# Substitutions in a nanobody against a Rhodospirillales toxin

The target was a toxin from Rhodospirillales, or possibly one domain of it: MDGIAEYIARDNPSRGFSFVAEIQGTLHLLAENPLAGRDRSEIKEGLRSFPHGNYVVFYRPLPDGIVVLRVIHGSRDHKRMF

The starting binder was this nanobody, numbered sequentially along its chain: QVQLVESGGGLAQAGGSLRLSCAASGRTFLIYVVAWFRQPPGKEREFVAAGFIRTGSTYYADSVKGRFTISRDNAKNTVYLQMNSLKPEDTAVYYCAAWAPVSPGSPNFQSYWGQGTQVTVSS

The two are predicted to dock like this:
């Protein structure tokens, strides 16, 4: 999970440090439970999503965790971002 | 360190209701996310619902959305899962889990799991 805070900040430059720290809890949940998110293969094969507040974490399962692709606001058109 | 203890499981008939409790103790102020998972007989553990402590928002698996509600009582450090319109397919051991940093501001996280409580729904 190292480096994930920097990744979230790049996707959400206006958000403060506490927002980044809160999402890390969600990312650890997902890393331990990769199938917890909703299947979003209608957007891109292998893609899953899991919300955090008004934001959505988009990720792919790995054998021992996840890879986070985007953390984006729920009001945005997610299909155009993949 | 955080300890979680589930209670409230038991037998219910289809269409009935149960309320599960997850009592948290220890360094509960560190918890960012509390979630319910379940393991049906002979199947893998699956996600049920999550509550986000700071925002108060919730998220549900599609199979339970509209029937189950996660809530909490901060004064008692307890999270609840209200399960309505129960179905036989809801039969499982239900686990409460929490994610927290090992210390304030730490990038290192620890998960904590309860022992589980059995829910059995008969037709």
């Amino acid at each position: 999970m190292d480096g994930i805070a920097e990744y979230i900040a790049r996707d959400n430059p206006s958000r403060g440090f506490s927002f980044v720290a809160e999402i890390q809890g969600t990312l650890h949940l997902l890393a331990e439970n990769p199938l917890a998110g909703r299947d979003r293969s209608e957007i891109k094969e292998g893609l899953r999503s899991f919300p955090h507040g008004n934001y959505v974490v988009f990720y792919r399962p790995l054998p021992d965790g996840i890879v986070v692709l985007r953390v984006i606001h729920g009001s945005r058109d997610h299909k155009r971002m993949f | 360190q955080v300890q979680l203890v589930e209670s409230g499981g038991g037998l219910a008939q289809a269409g009935g209701s149960l309320r599960l409790s997850c009592a948290a103790s220890g360094r509960t102020f560190l918890i960012y996310v509390v979630a319910w998972f379940r393991q049906p007989p002979g199947k893998e553990r699956e996600f049920v619902a999550a509550g986000f402590i700071r925002t108060g928002s919730t998220y549900y698996a599609d199979s339970v959305k509209g029937r189950f509600t996660i809530s909490r009582d901060n004064a008692k450090n307890t999270v609840y899962l209200q399960m309505n319109s129960l179905k036989p397919e809801d039969t499982a051991v239900y686990y409460c889990a929490a994610w927290a940093p090992v210390s304030p501001g730490s990038p290192n996280f620890q998960s904590y799991w309860g022992q589980g409580t059995q829910v059995t729904v008969s037709s």

All structures and changes in binding described here came from computation, not experiment.

## 1. Y32->F + Y59->S

Y32->F + Y59->S left predicted affinity about as it was, and the starting design remained the current lead. In CDR1, the new phenylalanine kept the tyrosine's contact with target A21 but not with E22. In CDR2, Y59 had rested against target R38, F50 and P51. Serine retained P51 and hydrogen-bonded to the target backbone at P51, H52 and G53.

Nearby, binder F52, I53 and R54 made new contacts with target E22, while F52 lost target F50 and binder W99 stopped packing on target E32. The gains may have offset the losses.

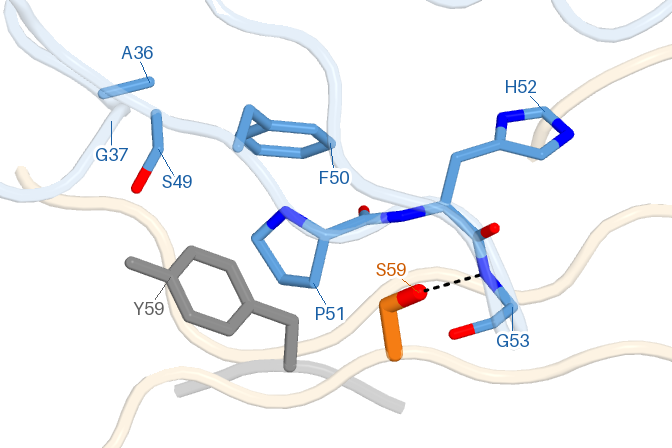
Y59->S beside target F50, P51, H52 and G53, with the old side chain gray, the new one orange and target residues blue. Each close-up shows one of several predicted models, with close polar atoms joined by dashes; the text counts only contacts that most of the models share.

## 2. Y59->F

Carrying Y59->F, the nanobody was predicted to be a weaker binder than the current lead. The ring still lay against target R38, F50 and P51, but binder K65 now sat near the like-charged R38, and binder W99 lost its packing on target E32. Tyrosine's hydroxyl may have suited this partly polar site, although no hydrogen bond from it had been evident.

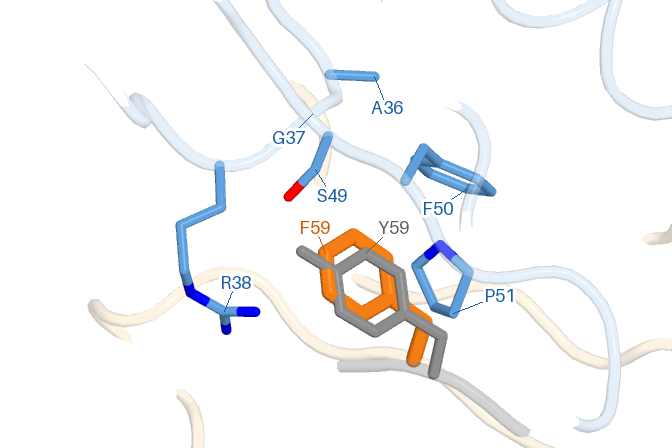
Y59->F with target R38, F50 and P51.

## 3. V33->R

In the model, V33->R made the binder far less sticky toward the target, and no reliable pose emerged. This CDR1 valine had only grazed target G25, T26 and L29. A long, charged side chain probably found neither room nor a compensating charge on that stretch of helix.

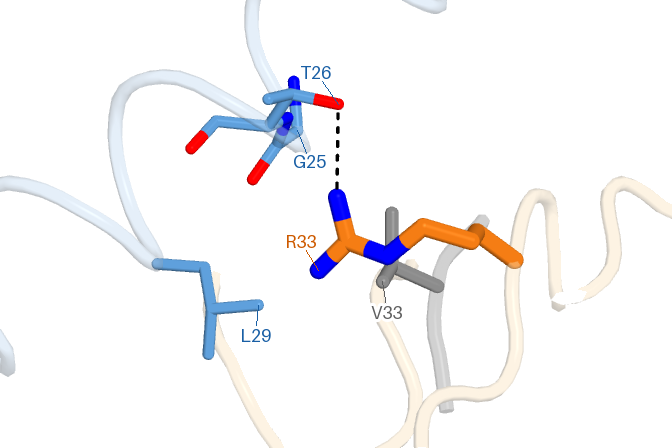
V33->R with target G25, T26 and L29.

## 4. Y32->S

Y32->S improved predicted affinity, and this mutant became the current lead. The tyrosine had packed against target A21 and E22, whereas serine only brushed G25. The contacts alone did not explain the gain, though removing a bulky ring may have let the neighboring loops settle better against the helix.

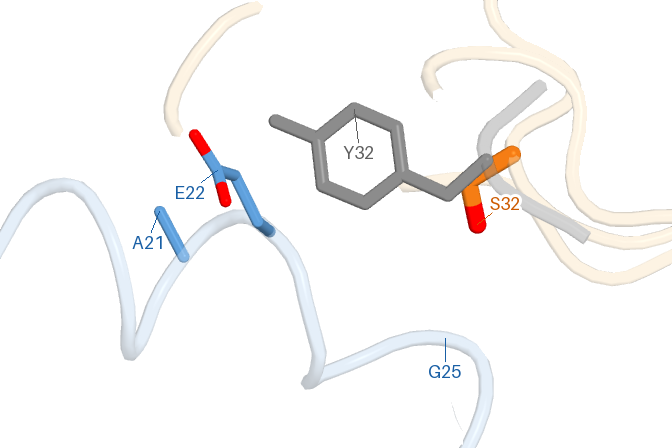
Y32->S with target A21, E22 and G25.

## 5. F52->T + Y59->D

With F52->T + Y59->D, the mutant was expected to bind far more weakly than the current lead, and it could not be placed with confidence. In the lead, binder F52 lay on target F50 and H52, and binder Y59 on target F50 and P51. Replacing both CDR2 rings with short, polar groups probably left this strand poorly covered, but the effects of the two substitutions could not be separated.

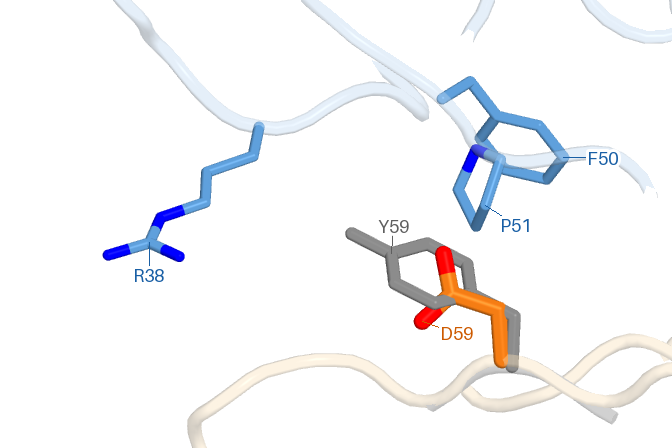
Y59->D with target R38, F50 and P51, the mutant laid onto the earlier design's pose.

## 6. Y59->F + F109->Y

Y59->F + F109->Y rendered the modelled binder less sticky. Both rings kept their partners: target F50 and P51 for position 59, and target Q24, G25 and H28 for position 109 in CDR3. Binder F52, however, lost contact with target H52. Since Y59->F alone had been unfavorable in the starting design, the decline could not be pinned on the added hydroxyl at 109.

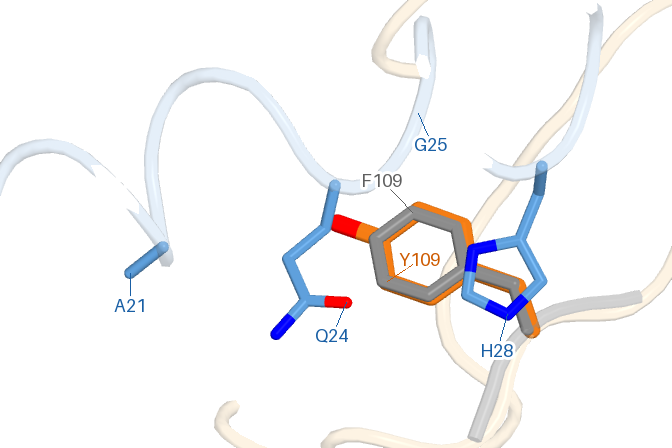
F109->Y with target A21, Q24, G25 and H28.

## 7. F52->M + S111->T

F52->M + S111->T sharply weakened predicted affinity and left the binding mode uncertain. Binder F52 had covered target F50 and H52, while S111 in CDR3 had hydrogen-bonded to target E32. Methionine lacks a flat ring, and threonine's extra methyl group can restrict where its hydroxyl points. Either difference, or both, could have been responsible.

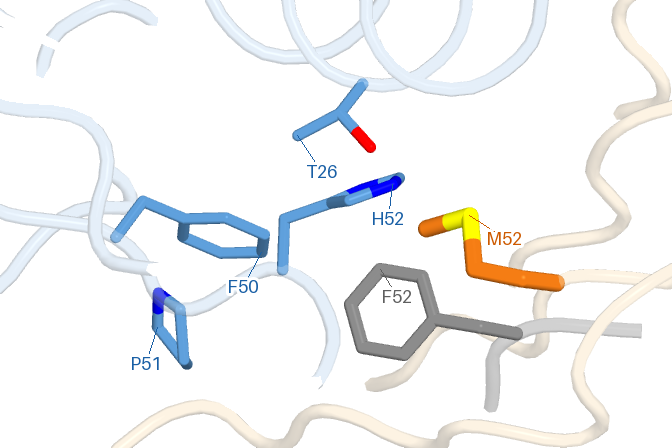
F52->M with target T26, F50, P51 and H52.

## 8. Y59->R

Bearing Y59->R, the nanobody was computed to be a weaker binder than the current lead. Arginine preserved the packing on target F50 and P51 and also reached R38, bringing two positive charges together. Binder K65 approached R38 as well, and binder R45 lost its hydrogen bond to target N33. Repulsion plausibly outweighed a new contact between binder F52 and target T26.

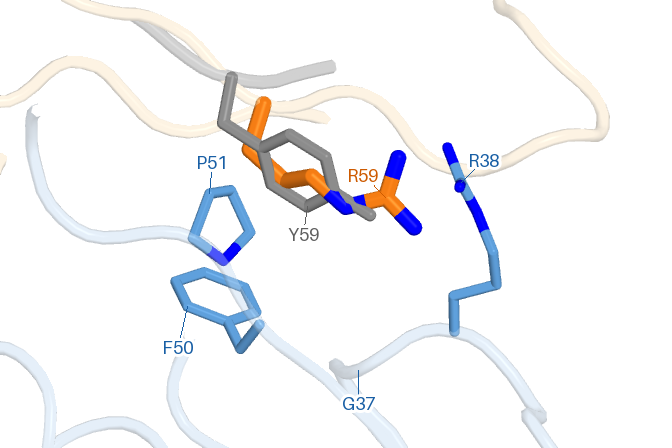
Y59->R with target G37, R38, F50 and P51.

## 9. W99->H

In the prediction, W99->H made the binder much less sticky, with no dependable pose. This CDR3 tryptophan had packed against target H28, L29 and E32 and hydrogen-bonded to E32. Histidine can also donate a hydrogen bond, but its smaller, more polar ring probably could not reach the carboxylate while covering the leucine.

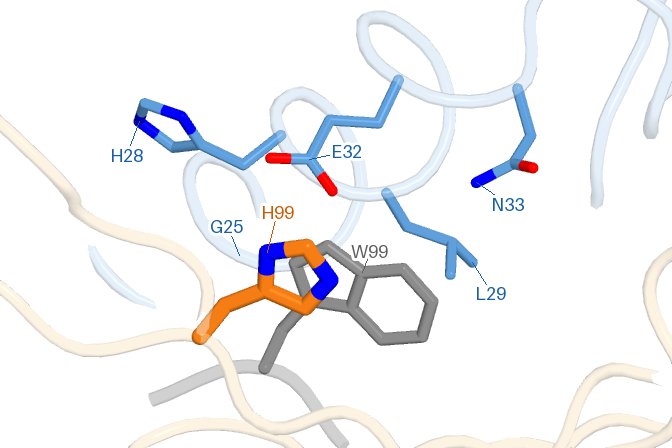
W99->H with target H28, L29, E32 and N33.

## 10. P107->E

P107->E left predicted affinity essentially unchanged, and the lead was retained. The CDR3 proline had made only glancing contact with target M1, Q24 and H28. The mutant gained a backbone hydrogen bond involving target H28, but its glutamate sat near the like-charged target D2, and binder K65 lay near target R38. These effects may have roughly cancelled.

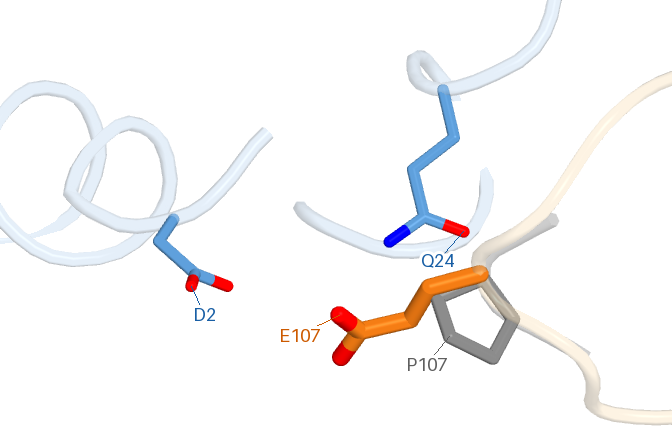
P107->E with target D2 and Q24.

## 11. A50->L

Carrying A50->L, the mutant was predicted to bind far more weakly than the current lead, and no convincing complex formed in the model. The CDR2 alanine had just touched target F50. Leucine is ordinarily a good partner for phenylalanine, so the result suggested a lack of space. Light contact need not mean that a cavity is waiting to be filled.

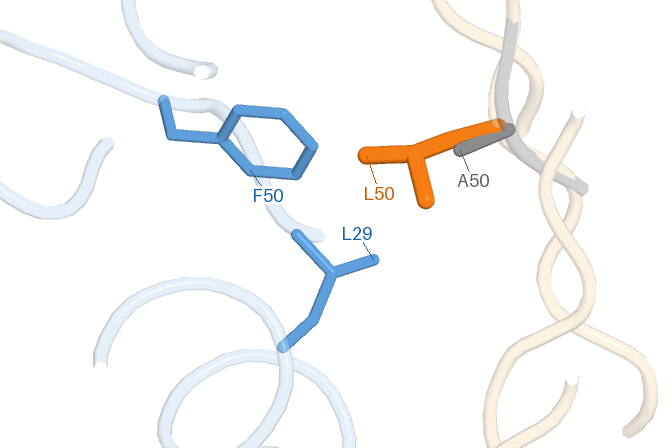
A50->L with target L29 and F50, the mutant laid onto the earlier design's pose.

## 12. R54->N + W99->Y

R54->N + W99->Y lowered the binder's computed stickiness. In the lead, R54 of CDR2 packed against target E22 and formed a salt bridge with it, but the shorter, neutral asparagine hardly reached that residue. Tyrosine at 99 kept target H28 and L29 while losing both the packing and the hydrogen bond to E32. Binder K65 also neared target R38. Each substitution had given up a polar link to a glutamate, so either could have contributed.

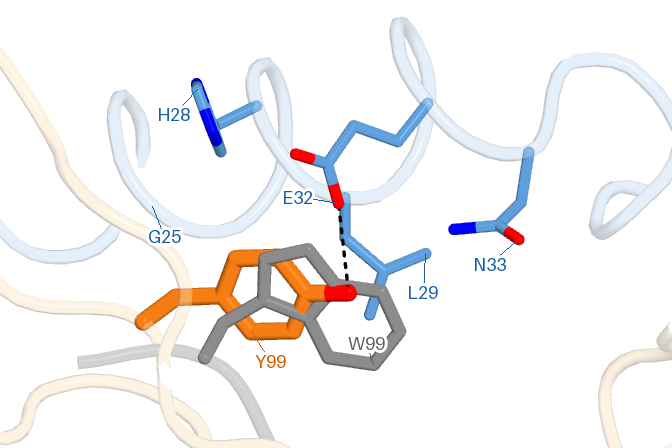
W99->Y with target H28, L29, E32 and N33.

## 13. S106->D + F109->R

S106->D + F109->R greatly reduced predicted affinity, and the pose became unreliable. In CDR3, S106 had only skimmed target Q24, whereas F109 had lain across Q24, G25 and H28. The pair introduced two charges beside a largely uncharged patch and removed its aromatic cover. This mutant alone could not show which change mattered.

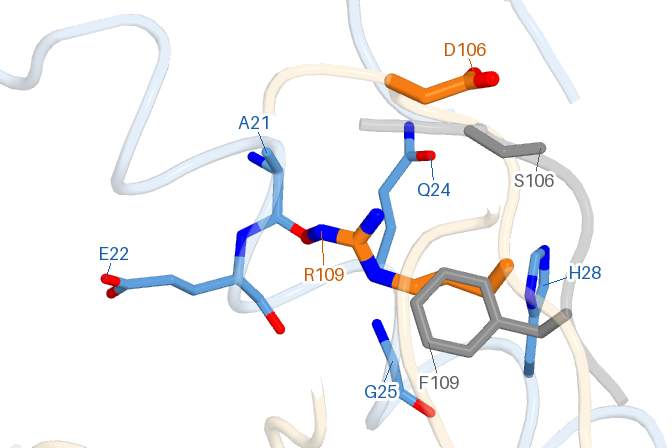
S106->D + F109->R with target A21, E22, Q24, G25 and H28.

## 14. F109->R

With F109->R alone, the nanobody was again expected to be a far weaker binder than the current lead, with no trustworthy pose. The aspartate at 106 was therefore not needed for the preceding loss. Target G25, having no side chain, leaves a flat spot on the helix between Q24 and H28. A ring probably fitted there much better than a flexible, charged chain.

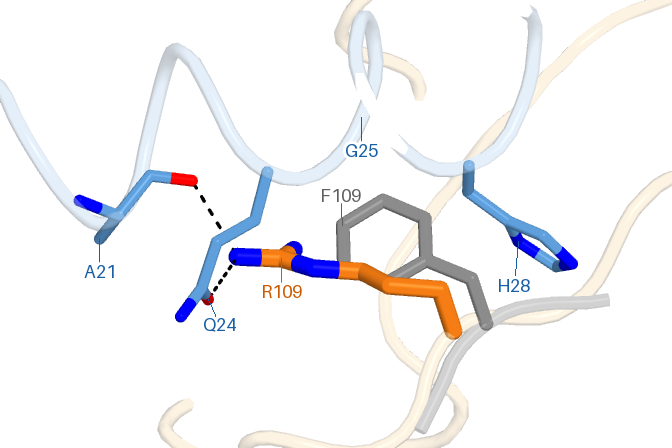
F109->R with target A21, Q24, G25 and H28.

## 15. P107->A

In the model, P107->A left the binder about as sticky as before, and it was not carried forward. Alanine still brushed target Q24 and H28, losing only the proline's faint contact with M1. Together with the glutamate result, this suggested that the loop did not depend on proline's rigidity.

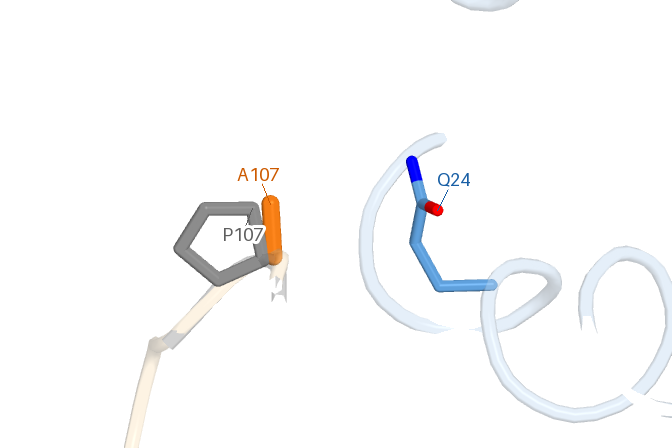
P107->A with target Q24.

## 16. A35->F + W99->Q

A35->F + W99->Q severely weakened predicted affinity and gave no credible pose. Binder A35, in CDR1, had lightly touched target L29, and a phenyl ring may have crowded that spot. Glutamine at 99 could still donate hydrogen bonds but lacked the broad face that tryptophan laid on target H28, L29 and E32. The loss fitted the other replacements of W99, although the share due to A35->F was unknown.

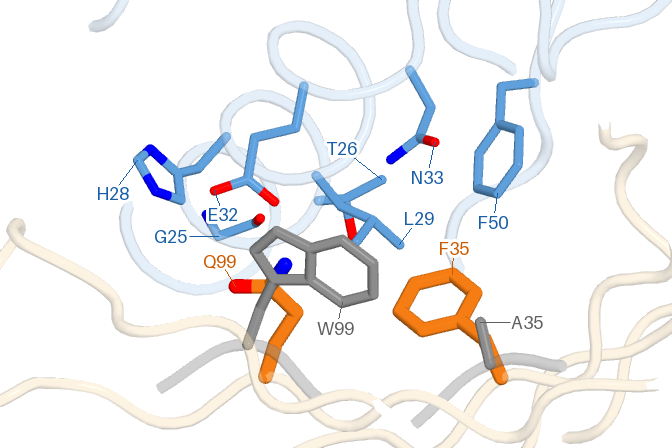
A35->F + W99->Q with target H28, L29, E32 and F50.

## 17. F52->Q + P107->L

Carrying F52->Q + P107->L, the mutant was predicted to be a stronger binder, and it became the current lead. Glutamine gave up the phenylalanine's contact with target F50, kept H52 and hydrogen-bonded to the backbone of target P51. Leucine packed on target A21 and Q24, where proline had made only light contacts. Binder T55 also came to rest on target G53.

Glutamine's amide plausibly suited the exposed edge of the strand, while leucine offered more nonpolar surface to the helix than alanine or proline had. Neither substitution was tested alone, so the gain belonged to the pair.

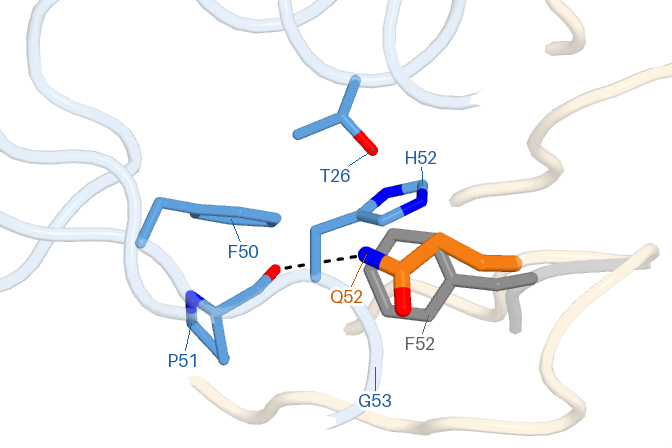
F52->Q with target T26, F50, P51, H52 and G53.

## 18. T55->I

T55->I made the modelled binder neither appreciably more nor less sticky, so threonine stayed. This CDR2 residue had packed on target G53, and isoleucine packed on H52 instead. One contact had apparently been traded for another of similar value.

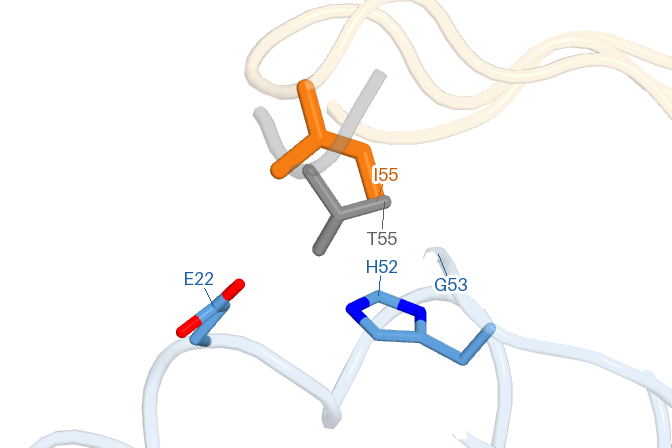
T55->I with target E22, H52 and G53.

## 19. V33->I

V33->I left predicted affinity about level, and the lead stood. Valine by now packed on target G25, and isoleucine kept that contact while extending to L29. The site seemed to accept a slightly larger nonpolar group, as it had not accepted arginine, but the added contact brought no clear benefit.

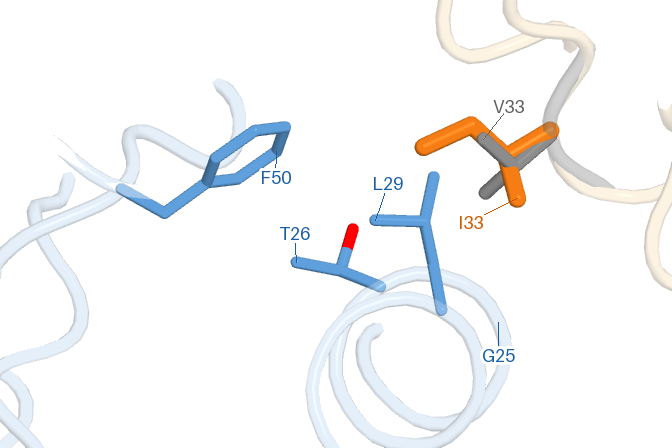
V33->I with target G25, T26, L29 and F50.

## What the target wanted from a binder

The best design overall carried Y32->S + F52->Q + P107->L: QVQLVESGGGLAQAGGSLRLSCAASGRTFLISVVAWFRQPPGKEREFVAAGQIRTGSTYYADSVKGRFTISRDNAKNTVYLQMNSLKPEDTAVYYCAAWAPVSPGSLNFQSYWGQGTQVTVSS

It was predicted to bind far better than the starting nanobody, although confidence in its interface was only moderate.

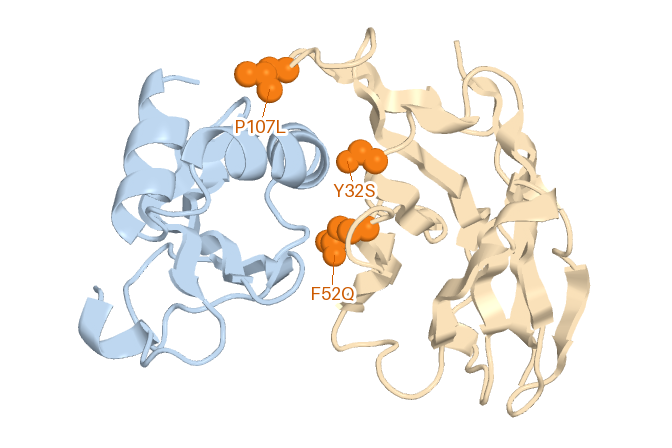
The final complex, with the target pale blue, the binder pale orange and the side chains that differ from the start as orange spheres.

Along the target helix from A21 to E32, the predictions favored broad rings at binder positions 99 and 109. W99 covered target H28 and L29 and hydrogen-bonded to E32, while F109 lay over target G25. Around them, the preferred residues were a small serine at 32 and a compact nonpolar side chain at 33. Binder S111 and R54 supplied polar partners for target E32 and E22, respectively, though neither was varied alone.

At the target's F50 to H52 strand, the predictions favored keeping binder Y59 and a small residue at 50. They also favored the backbone-bonding glutamine at 52, in combination with leucine at 107 on the helix. In the framework, F37 and F47 packed on target N33 and on A36 and F50, and D62 paired with target R38. These three were never substituted.

The predictions argued against shrinking binder W99, placing arginine at 33 or 109, forcing bulk into position 50, and adding positive charge near target R38, which already had binder K65 close by. Extra contact at 33 or 55 earned little.